The target is the BAH domain of mouse origin recognition complex subunit 1.

Target sequence: IHIKVGQFVLIQGEDNKKPYVAKLIELFQNGAEVPPKKCARVQWFVRFLEIPVSKRHLLGRSPPAQEIFWYDCSDWDNKINVETIIGPVQVVALAPEEVIPVDQKSEETLFVKLSWNKKDFAPLPPE

Starting nanobody, numbered sequentially along the chain: QVQLQESGGGLVQPGGSLRLSCAASGFTSSIATMSWVRQAPGEGREWVSSISWSGLNTWYADSVKGRFTIARDNVKNTLYLLMDSLKSDDTAVYYCAKTRFPGPSGDYDYWGQGTQVTVSS

Predicted complex (target, then binder):
């Protein structure tokens, strides 16, 4: 599988759970390992069901399964072993007022409108 | 199903060293974070240290930084805590804990039963 910076990927999660979603920010080797491991630095996204139940109400609506959220917090490890990448995924950024086309039954494309910072939902960070 | 079992606790003199182990089973290689959390008598739980499943990141509470080392062995599926320069304040039950997310969390999905560490002369 070819991977490159800027690509969105699915990352191996626990059994019976949907894979994690991330954007590749940087590719590098961990030279401290023997043998060296191929690694990536990523920007995490979260699925609505990965947000604590007690905080989901802050969104003020029920998002479709295809809506994901930019994880805007620095407490997660943003470095992964490339071997955990399952494959690419399409992620489309939408303006807050745009409608996610959920009448298509495909879950192959994910959509992002907002960020989640563990306290509230907020606009996406600027590029 | 995830199971965690700690071992290696005991009685040790101040300034001494001890190595705790946590045998883990029931999960595959993933981005989950493993942690050590301790509870002194009559106290709430206190996070001690965490390591990412990849081993690329480690985190330590300020109270143990420089004295404790977290490590893991993916072949044996075992988490370790090497404790050096132990003080009486380190006396506690030490728990191994797991979250499915790639960083330290106050919300842990699985816990072990704990191992007692007692630092006294």
């Amino acid at each position: 599988i070819h991977i490159k910076v800027g690509q969105f990927v699915l990352i191996q999660g626990e059994d019976n759970k949907k894979p994690y979603v991330a954007k590749l920010i940087e590719l590098f080797q961990n030279g401290a390992e023997v043998p060296p491991k191929k690694c990536a630095r990523v920007q995490w996204f979260v699925r609505f069901l990965e947000i604590p139940v007690s905080k989901r109400h802050l969104l003020g609506r029920s998002p479709p399964a295809q809506e994901i959220f930019w994880y805007d917090c620095s407490d997660w490890d943003n470095k992964i072993n490339v071997e955990t990448i399952i494959g690419p995924v399409q992620v489309v950024a939408l303006a807050p007022e745009e409608v996610i086309p959920v009448d298509q039954k495909s879950e192959e494309t994910l959509f992002v409108k907002l960020s989640w910072n563990k306290k509230d939902f907020a606009p996406l960070p600027p590029e | 199903q995830v199971q965690l079992q700690e071992s290696g606790g005991g009685l040790v003199q101040p300034g001494g060293s001890l190595r705790l182990s946590c045998a883990a089973s029931g999960f595959t290689s993933s981005i989950a974070t493993m942690s050590w959390v301790r509870q002194a008598p009559g106290e709430g739980r206190e996070w001690v240290s965490s390591i990412s499943w990849s081993g690329l990141n480690t985190w330590y509470a300020d109270s143990v930084k420089g004295r404790f080392t977290i490590a893991r062995d993916n072949v044996k599926n075992t988490l370790y805590l090497l404790m050096d320069s132990l003080k009486s304040d380190d006396t506690a039950v030490y728990y191994c804990a797991k979250t499915r997310f790639p960083g330290p969390s106050g919300d842990y999905d699985y816990w072990g039963q704990g191992t007692q560490v007692t630092v006294s002369s």

All structures and outcomes here are computed predictions of the interface, not measurements.

## Variant 1

The starting binder has no reliable placement on the target. Does adding p.Ser30Gly and p.Ile31Val in CDR1 and p.Ser105Thr in CDR3 give one at least as good?

Prediction: No, it falls short. It also lacks a reliable placement, so contacts cannot explain why.

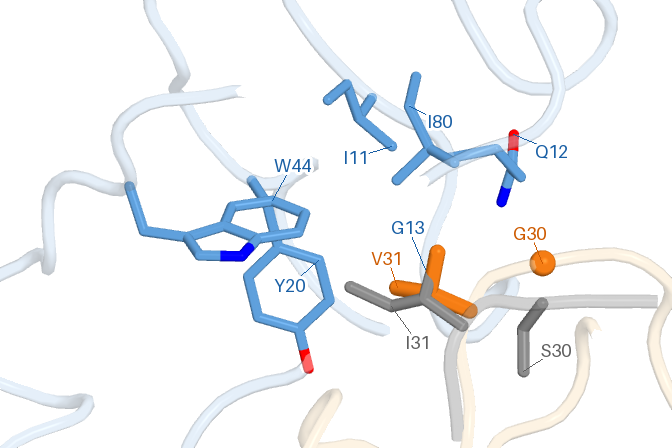
Binder mutations p.Ile31Val and p.Ser30Gly (old side chains gray, new orange) with target residues (blue) including Ile11, Tyr20 and Trp44. In every panel, a dashed line is a polar contact in that particular model; the discussion ignores those that don't recur across predictions.

## Variant 2

Do p.Ser52Lys in CDR2 and p.Pro102Ser and p.Pro104Lys in CDR3 make the starting binder better or worse?

Prediction: Worse. Its position remains too uncertain to suggest a cause.

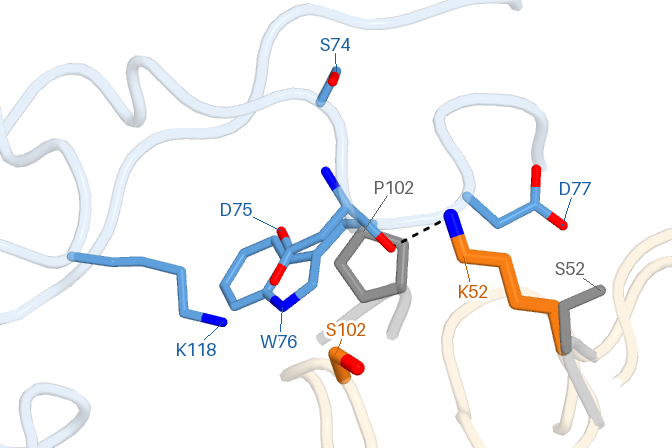
Mutations p.Pro102Ser and p.Ser52Lys with target Asp75, Trp76 and Asp77, the old binder overlaid on the new pose.

## Variant 3

What is expected of p.Thr33Ile alone, which makes a CDR1 side chain more hydrophobic?

Prediction: Binding is likely impaired, with no trustworthy contacts before or after. The start remains the parent sequence.

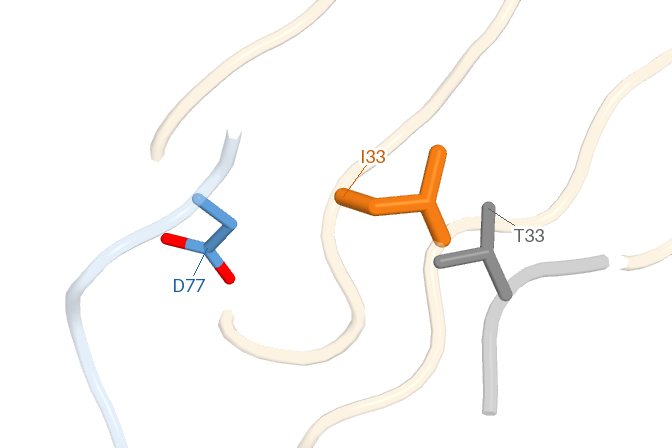
Mutation p.Thr33Ile with target Asp77.

## Variant 4

Could p.Ile31Val, p.Trp53Gly and p.Tyr108Phe, one in each CDR, boost affinity?

Prediction: Yes, likely by a wide margin, and this becomes the parent sequence. A defined complex emerges: Val31 rests against target Tyr20, Ile80 and Thr84, Gly53 grazes target Asp77, and Phe108 makes no lasting contact. Removing the bulky tryptophan may let CDR2 approach, though no mutation is isolated.

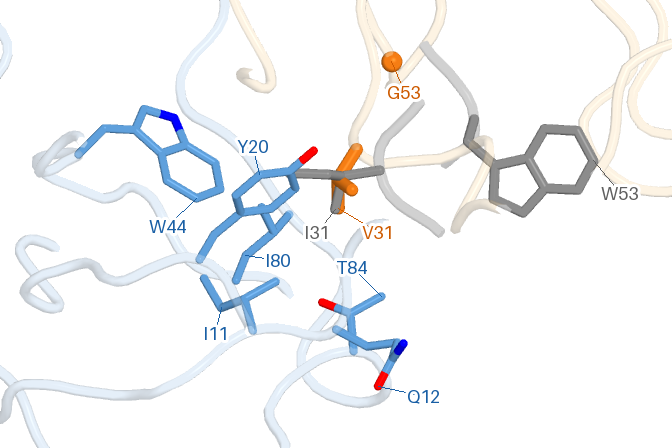
Mutations p.Ile31Val and p.Trp53Gly with target Tyr20, Ile80 and Thr84.

## Variant 5

In CDR2, Asn57 just reaches target Asp77. Can I order p.Asn57Ser without losing binding?

Prediction: Yes, binding should hold steady. Ser57 hydrogen-bonds to target Asp77, but binder Trp59 loses its packing with target Trp76, perhaps offsetting the gain. The parent sequence stays.

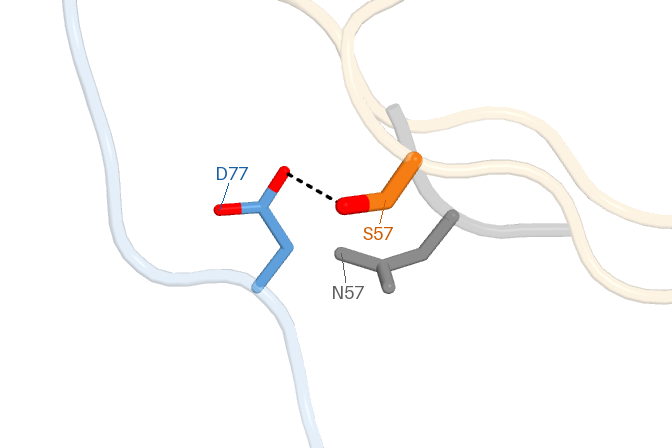
Mutation p.Asn57Ser with target Asp77.

## Variant 6

Val31 meets target Tyr20, Ile80 and Thr84. In CDR3, Phe101 lies against target Trp44, Phe45, Val46, Glu50 and Tyr71, and Pro102 against target Tyr20 and Trp44. Do p.Val31Ile, p.Phe101Arg and p.Pro102Tyr weaken or strengthen binding?

Prediction: They weaken it greatly, and the binder loses its defined placement. Putting a charge and extra bulk into a largely hydrophobic patch is a plausible cause.

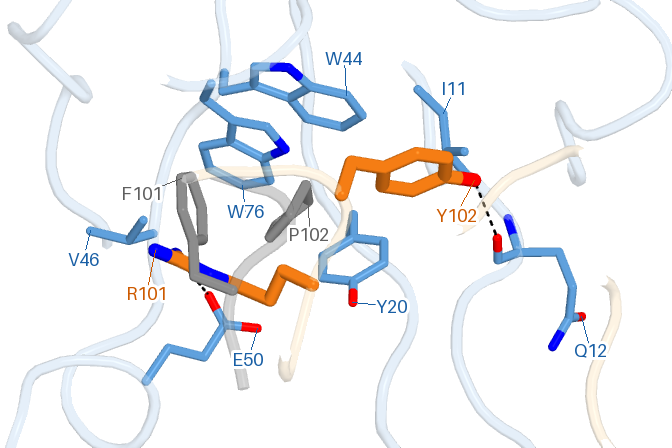
Mutations p.Phe101Arg and p.Pro102Tyr with target Tyr20, Trp44 and Val46.

## Variant 7

Val31 sits by target Tyr20, whose hydrogen-bond partner is the backbone of binder Arg100. Arg100 also lies near the like-charged target Arg56, and Thr33 brushes target Trp76. Does a variant with p.Val31Ile, p.Thr33Ile and p.Arg100Pro at least match the parent sequence?

Prediction: No, it falls short. Ile31 adds target Ile11 and Trp44, and Ile33 packs against target Trp76, but the binder shifts. Pro100 loses the backbone bond, possibly because proline has no amide hydrogen.

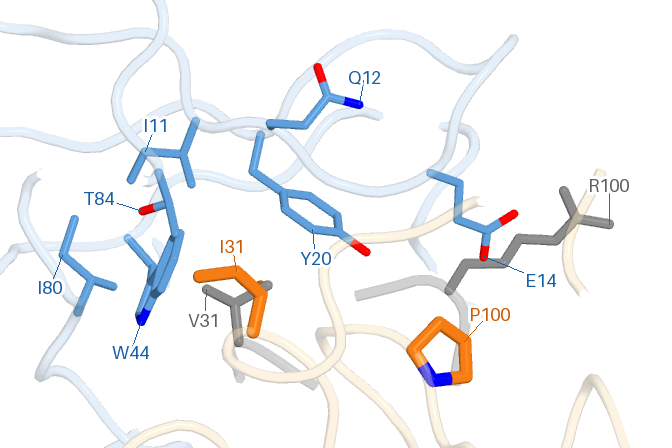
Mutations p.Val31Ile and p.Arg100Pro with target Ile11, Tyr20 and Trp44.

## Variant 8

Ser30 and Thr33 lightly contact target Thr84 and Trp76, respectively, while Ser105 rests on target Pro52. Do p.Ser30Gly, p.Thr33Ile and p.Ser105Thr make a better or worse binder?

Prediction: A far better one, now the parent sequence. Ile33 packs against target Trp76, Thr105 adds target Trp116, and Gly30 has no steady partner. More nonpolar surface against both tryptophans may help. Each mutation appeared in a losing variant of the start, so context seems to matter.

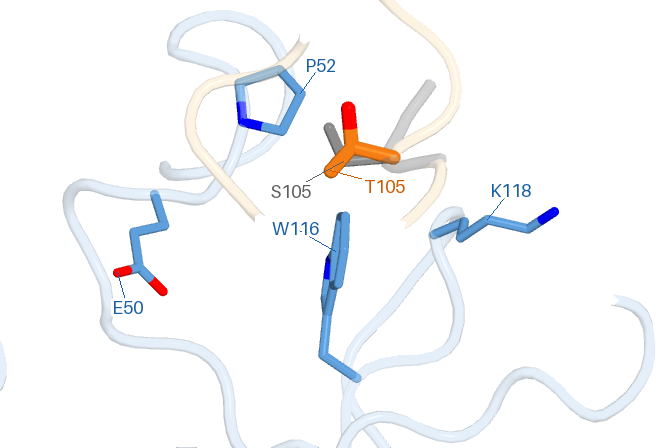
Mutation p.Ser105Thr with target Pro52 and Trp116.

## Variant 9

Gly30 has no steady contact, Arg100 hydrogen-bonds to target Tyr20 and the Leu49 backbone, and Thr105 meets target Pro52 and Trp116. What is expected of p.Gly30Ser, p.Arg100Pro and p.Thr105Ser?

Prediction: Binding is likely much impaired. The binder shifts, Ser30 only skims target Thr84, and Ser105 disengages. Pro100 loses both hydrogen bonds, which may outweigh relieving repulsion from target Lys17 and Arg56.

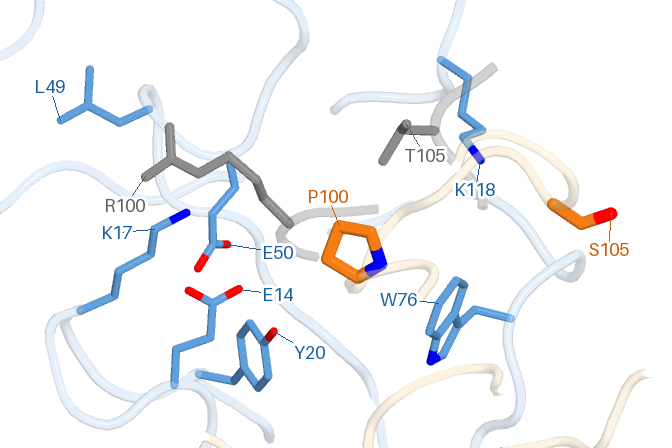
Mutations p.Arg100Pro and p.Thr105Ser with target Lys17, Tyr20 and Leu49.

## Variant 10

Ser54 grazes target Asp77 and Lys79, Pro102 lies against target Tyr20 and Trp44, and Tyr110 hydrogen-bonds to target Glu14. Could p.Ser54Asn in CDR2 with p.Pro102Trp and p.Tyr110Lys in CDR3 boost affinity?

Prediction: No, it likely falls sharply. Asn54 bonds to the target Lys79 backbone and Trp102 adds target Val46 and Tyr71. Yet the binder moves, perhaps pushed by the larger ring, and Lys110 leaves target Glu14 despite their opposite charges.

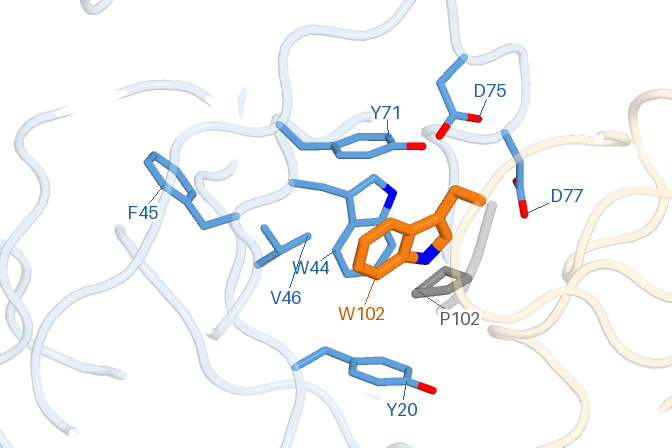
Mutation p.Pro102Trp with target Tyr20, Trp44 and Tyr71, the old binder overlaid on the new pose.

## Variant 11

Asn57 contacts target Asp77, Pro102 target Tyr20 and Trp44, and Thr105 target Pro52 and Trp116. Can I order p.Asn57Ser, p.Pro102Gly and p.Thr105Ser without losing binding?

Prediction: No, binding likely drops steeply. Ser57 hydrogen-bonds to target Lys79 and Ser105 to target Asp75 and Trp76, but Gly102 only brushes target Trp44 and Tyr71. The new bonds may not repay the loss of proline's packing and rigidity.

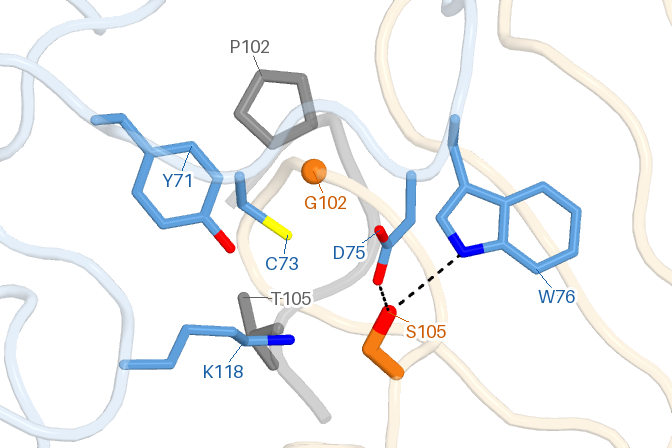
Mutations p.Thr105Ser and p.Pro102Gly with target Tyr71, Asp75 and Trp76, the old binder overlaid on the new pose.

## Variant 12

In CDR3, Thr99 skims target Glu14, Gly103 skims target Tyr71 and Trp76, and Thr105 meets target Pro52 and Trp116. Does a variant with p.Thr99Ser, p.Gly103Pro and p.Thr105Ser at least equal the parent sequence?

Prediction: Yes, it matches without replacing it. Pro103 packs against target Trp44, Tyr71 and Trp76, Ser105 meets target Trp116 and Lys118, and Ser99 changes little. Lost hydrogen bonds to target Tyr71 and Asp77 may cancel the gains.

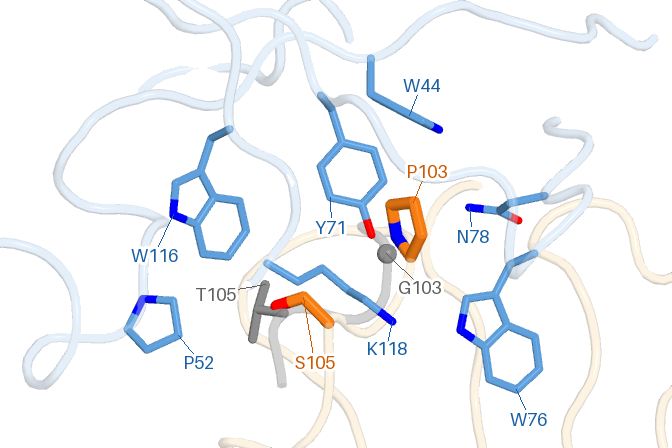
Mutations p.Thr105Ser and p.Gly103Pro with target Trp44, Trp76 and Trp116.

## Variant 13

Val31 nestles among target Ile11, Tyr20, Trp44 and Thr84, Arg100 bonds to target Tyr20 and Leu49, and Thr105 touches target Pro52 and Trp116. Do p.Val31Ile, p.Arg100Pro and p.Thr105Ser make a better or worse binder?

Prediction: A far worse one. Ile31 adds target Ile80, but the binder shifts and Ser105 disengages. Again, Pro100 forfeits arginine's hydrogen bonds, a likely contributor.

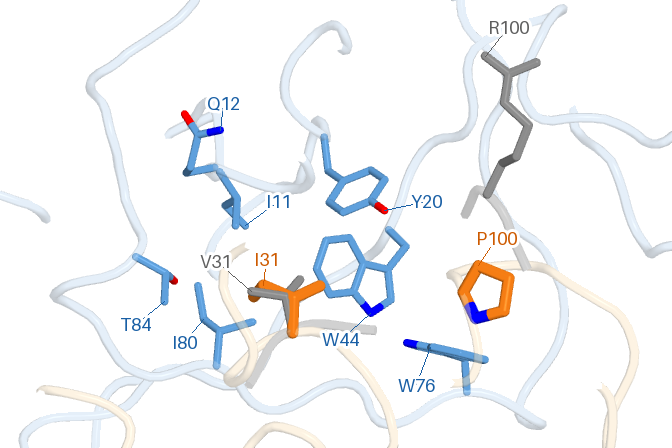
Mutations p.Val31Ile and p.Arg100Pro with target Tyr20, Trp76 and Ile80.

## Variant 14

Asn57 rests on target Asp77, Gly103 grazes target Tyr71 and Trp76, and Thr105 meets target Pro52 and Trp116. Do p.Asn57Ser, p.Gly103Trp and p.Thr105Leu weaken or strengthen binding?

Prediction: They weaken it greatly. Trp103 packs broadly, including against target Trp44, Tyr71 and Trp76, while Ser57 and Leu105 make only glancing contact. The binder shifts and its Ile33 and Trp59 lose their packing with target Trp76, suggesting crowding.

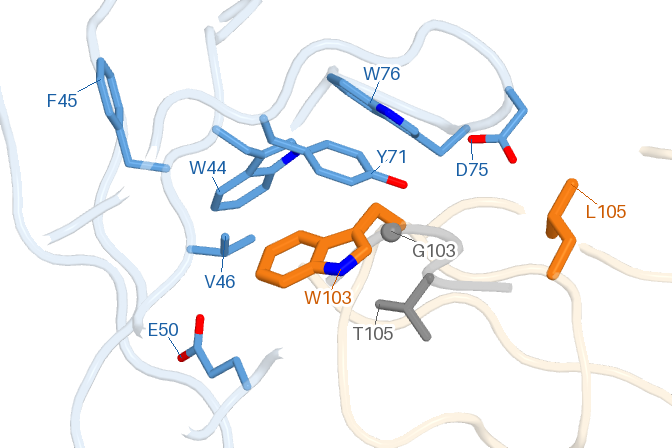
Mutations p.Gly103Trp and p.Thr105Leu with target Trp44, Tyr71 and Trp76.

## Variant 15

Gly103 hardly reaches target Tyr71 and Trp76. Could p.Gly103Glu alone boost affinity?

Prediction: Yes, likely slightly, and this becomes the parent sequence. Glu103 hydrogen-bonds to target Trp44, presumably at its ring NH, and packs against target Trp44, Trp76 and Asn78. Binder Gly30 and Val31 gain backbone bonds to target Asn81 and Asn78, respectively, though lost contacts with target Asp77 may limit the benefit.

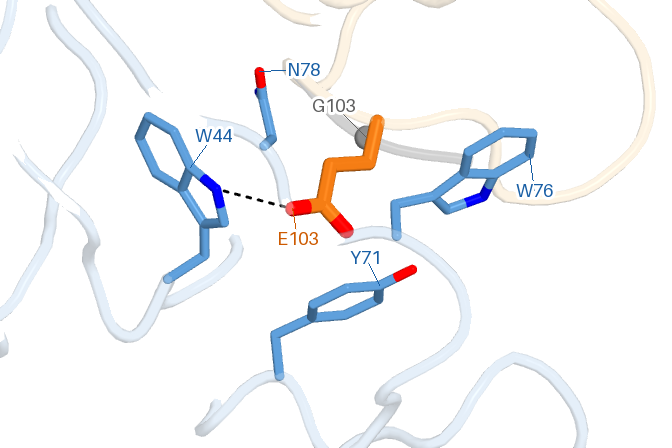
Mutation p.Gly103Glu with target Trp44, Trp76 and Asn78.

## Variant 16

Val31 packs among target Ile11, Tyr20, Trp44 and Thr84. Can I order p.Val31Ile alone without losing binding?

Prediction: Yes, binding should hold steady. Ile31 keeps those contacts and adds target Ile80, so the site seems to accept either branched side chain. The parent sequence keeps valine.

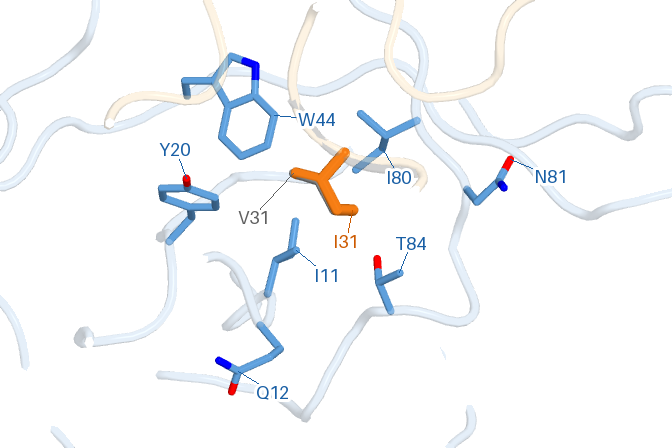
Mutation p.Val31Ile with target Ile11, Tyr20 and Ile80.

## Variant 17

The Gly53 backbone hydrogen-bonds to target Asn78 and Lys79. Does p.Gly53Asp weaken or strengthen binding?

Prediction: It weakens it greatly, leaving no reliable placement. Designs with Trp53 also lacked one, suggesting that this close backbone approach has little room for a side chain.

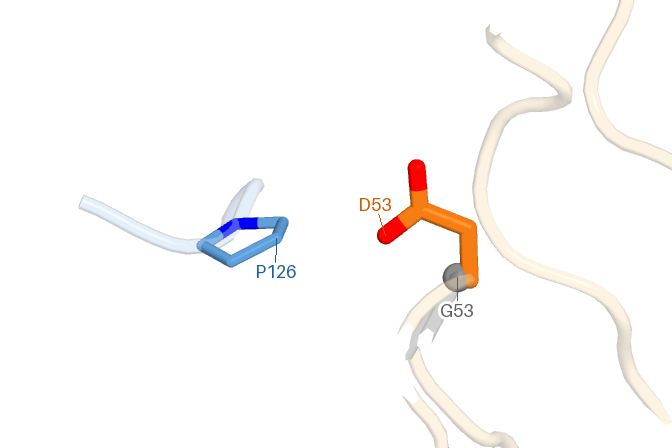
Mutation p.Gly53Asp with target Pro126, the old binder overlaid on the new pose.

## What does this target want from a binder?

Variant 15 is best overall, predicted to bind far better than the start. It carries p.Ser30Gly, p.Ile31Val, p.Thr33Ile, p.Trp53Gly, p.Gly103Glu, p.Ser105Thr and p.Tyr108Phe.

Final sequence: QVQLQESGGGLVQPGGSLRLSCAASGFTSGVAIMSWVRQAPGEGREWVSSISGSGLNTWYADSVKGRFTIARDNVKNTLYLLMDSLKSDDTAVYYCAKTRFPEPTGDFDYWGQGTQVTVSS

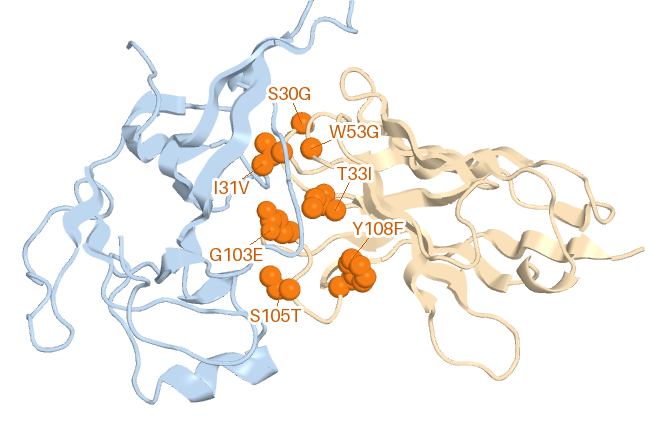
The final complex, target pale blue and binder pale orange, with side chains that differ from the start as orange spheres.

The predictions favor covering target Tyr20, Trp44 and Tyr71 with nonpolar binder residues: valine or isoleucine at 31, phenylalanine at 101 and proline at 102. They favor glycine at 53 for close backbone bonding and, slightly, glutamate at 103. Binder Arg100 and Tyr110 supply hydrogen bonds, while Ile33 and Thr105, favored together with Gly30, meet target Trp76 and Trp116.

They disfavor aspartate and probably tryptophan at 53. On the evidence of combined mutations only, they also disfavor proline at 100, arginine at 101, replacing Pro102, and bulk at both 103 and 105. Extra local contacts are a poor guide, since every variant that shifts the docked binder is predicted to bind worse.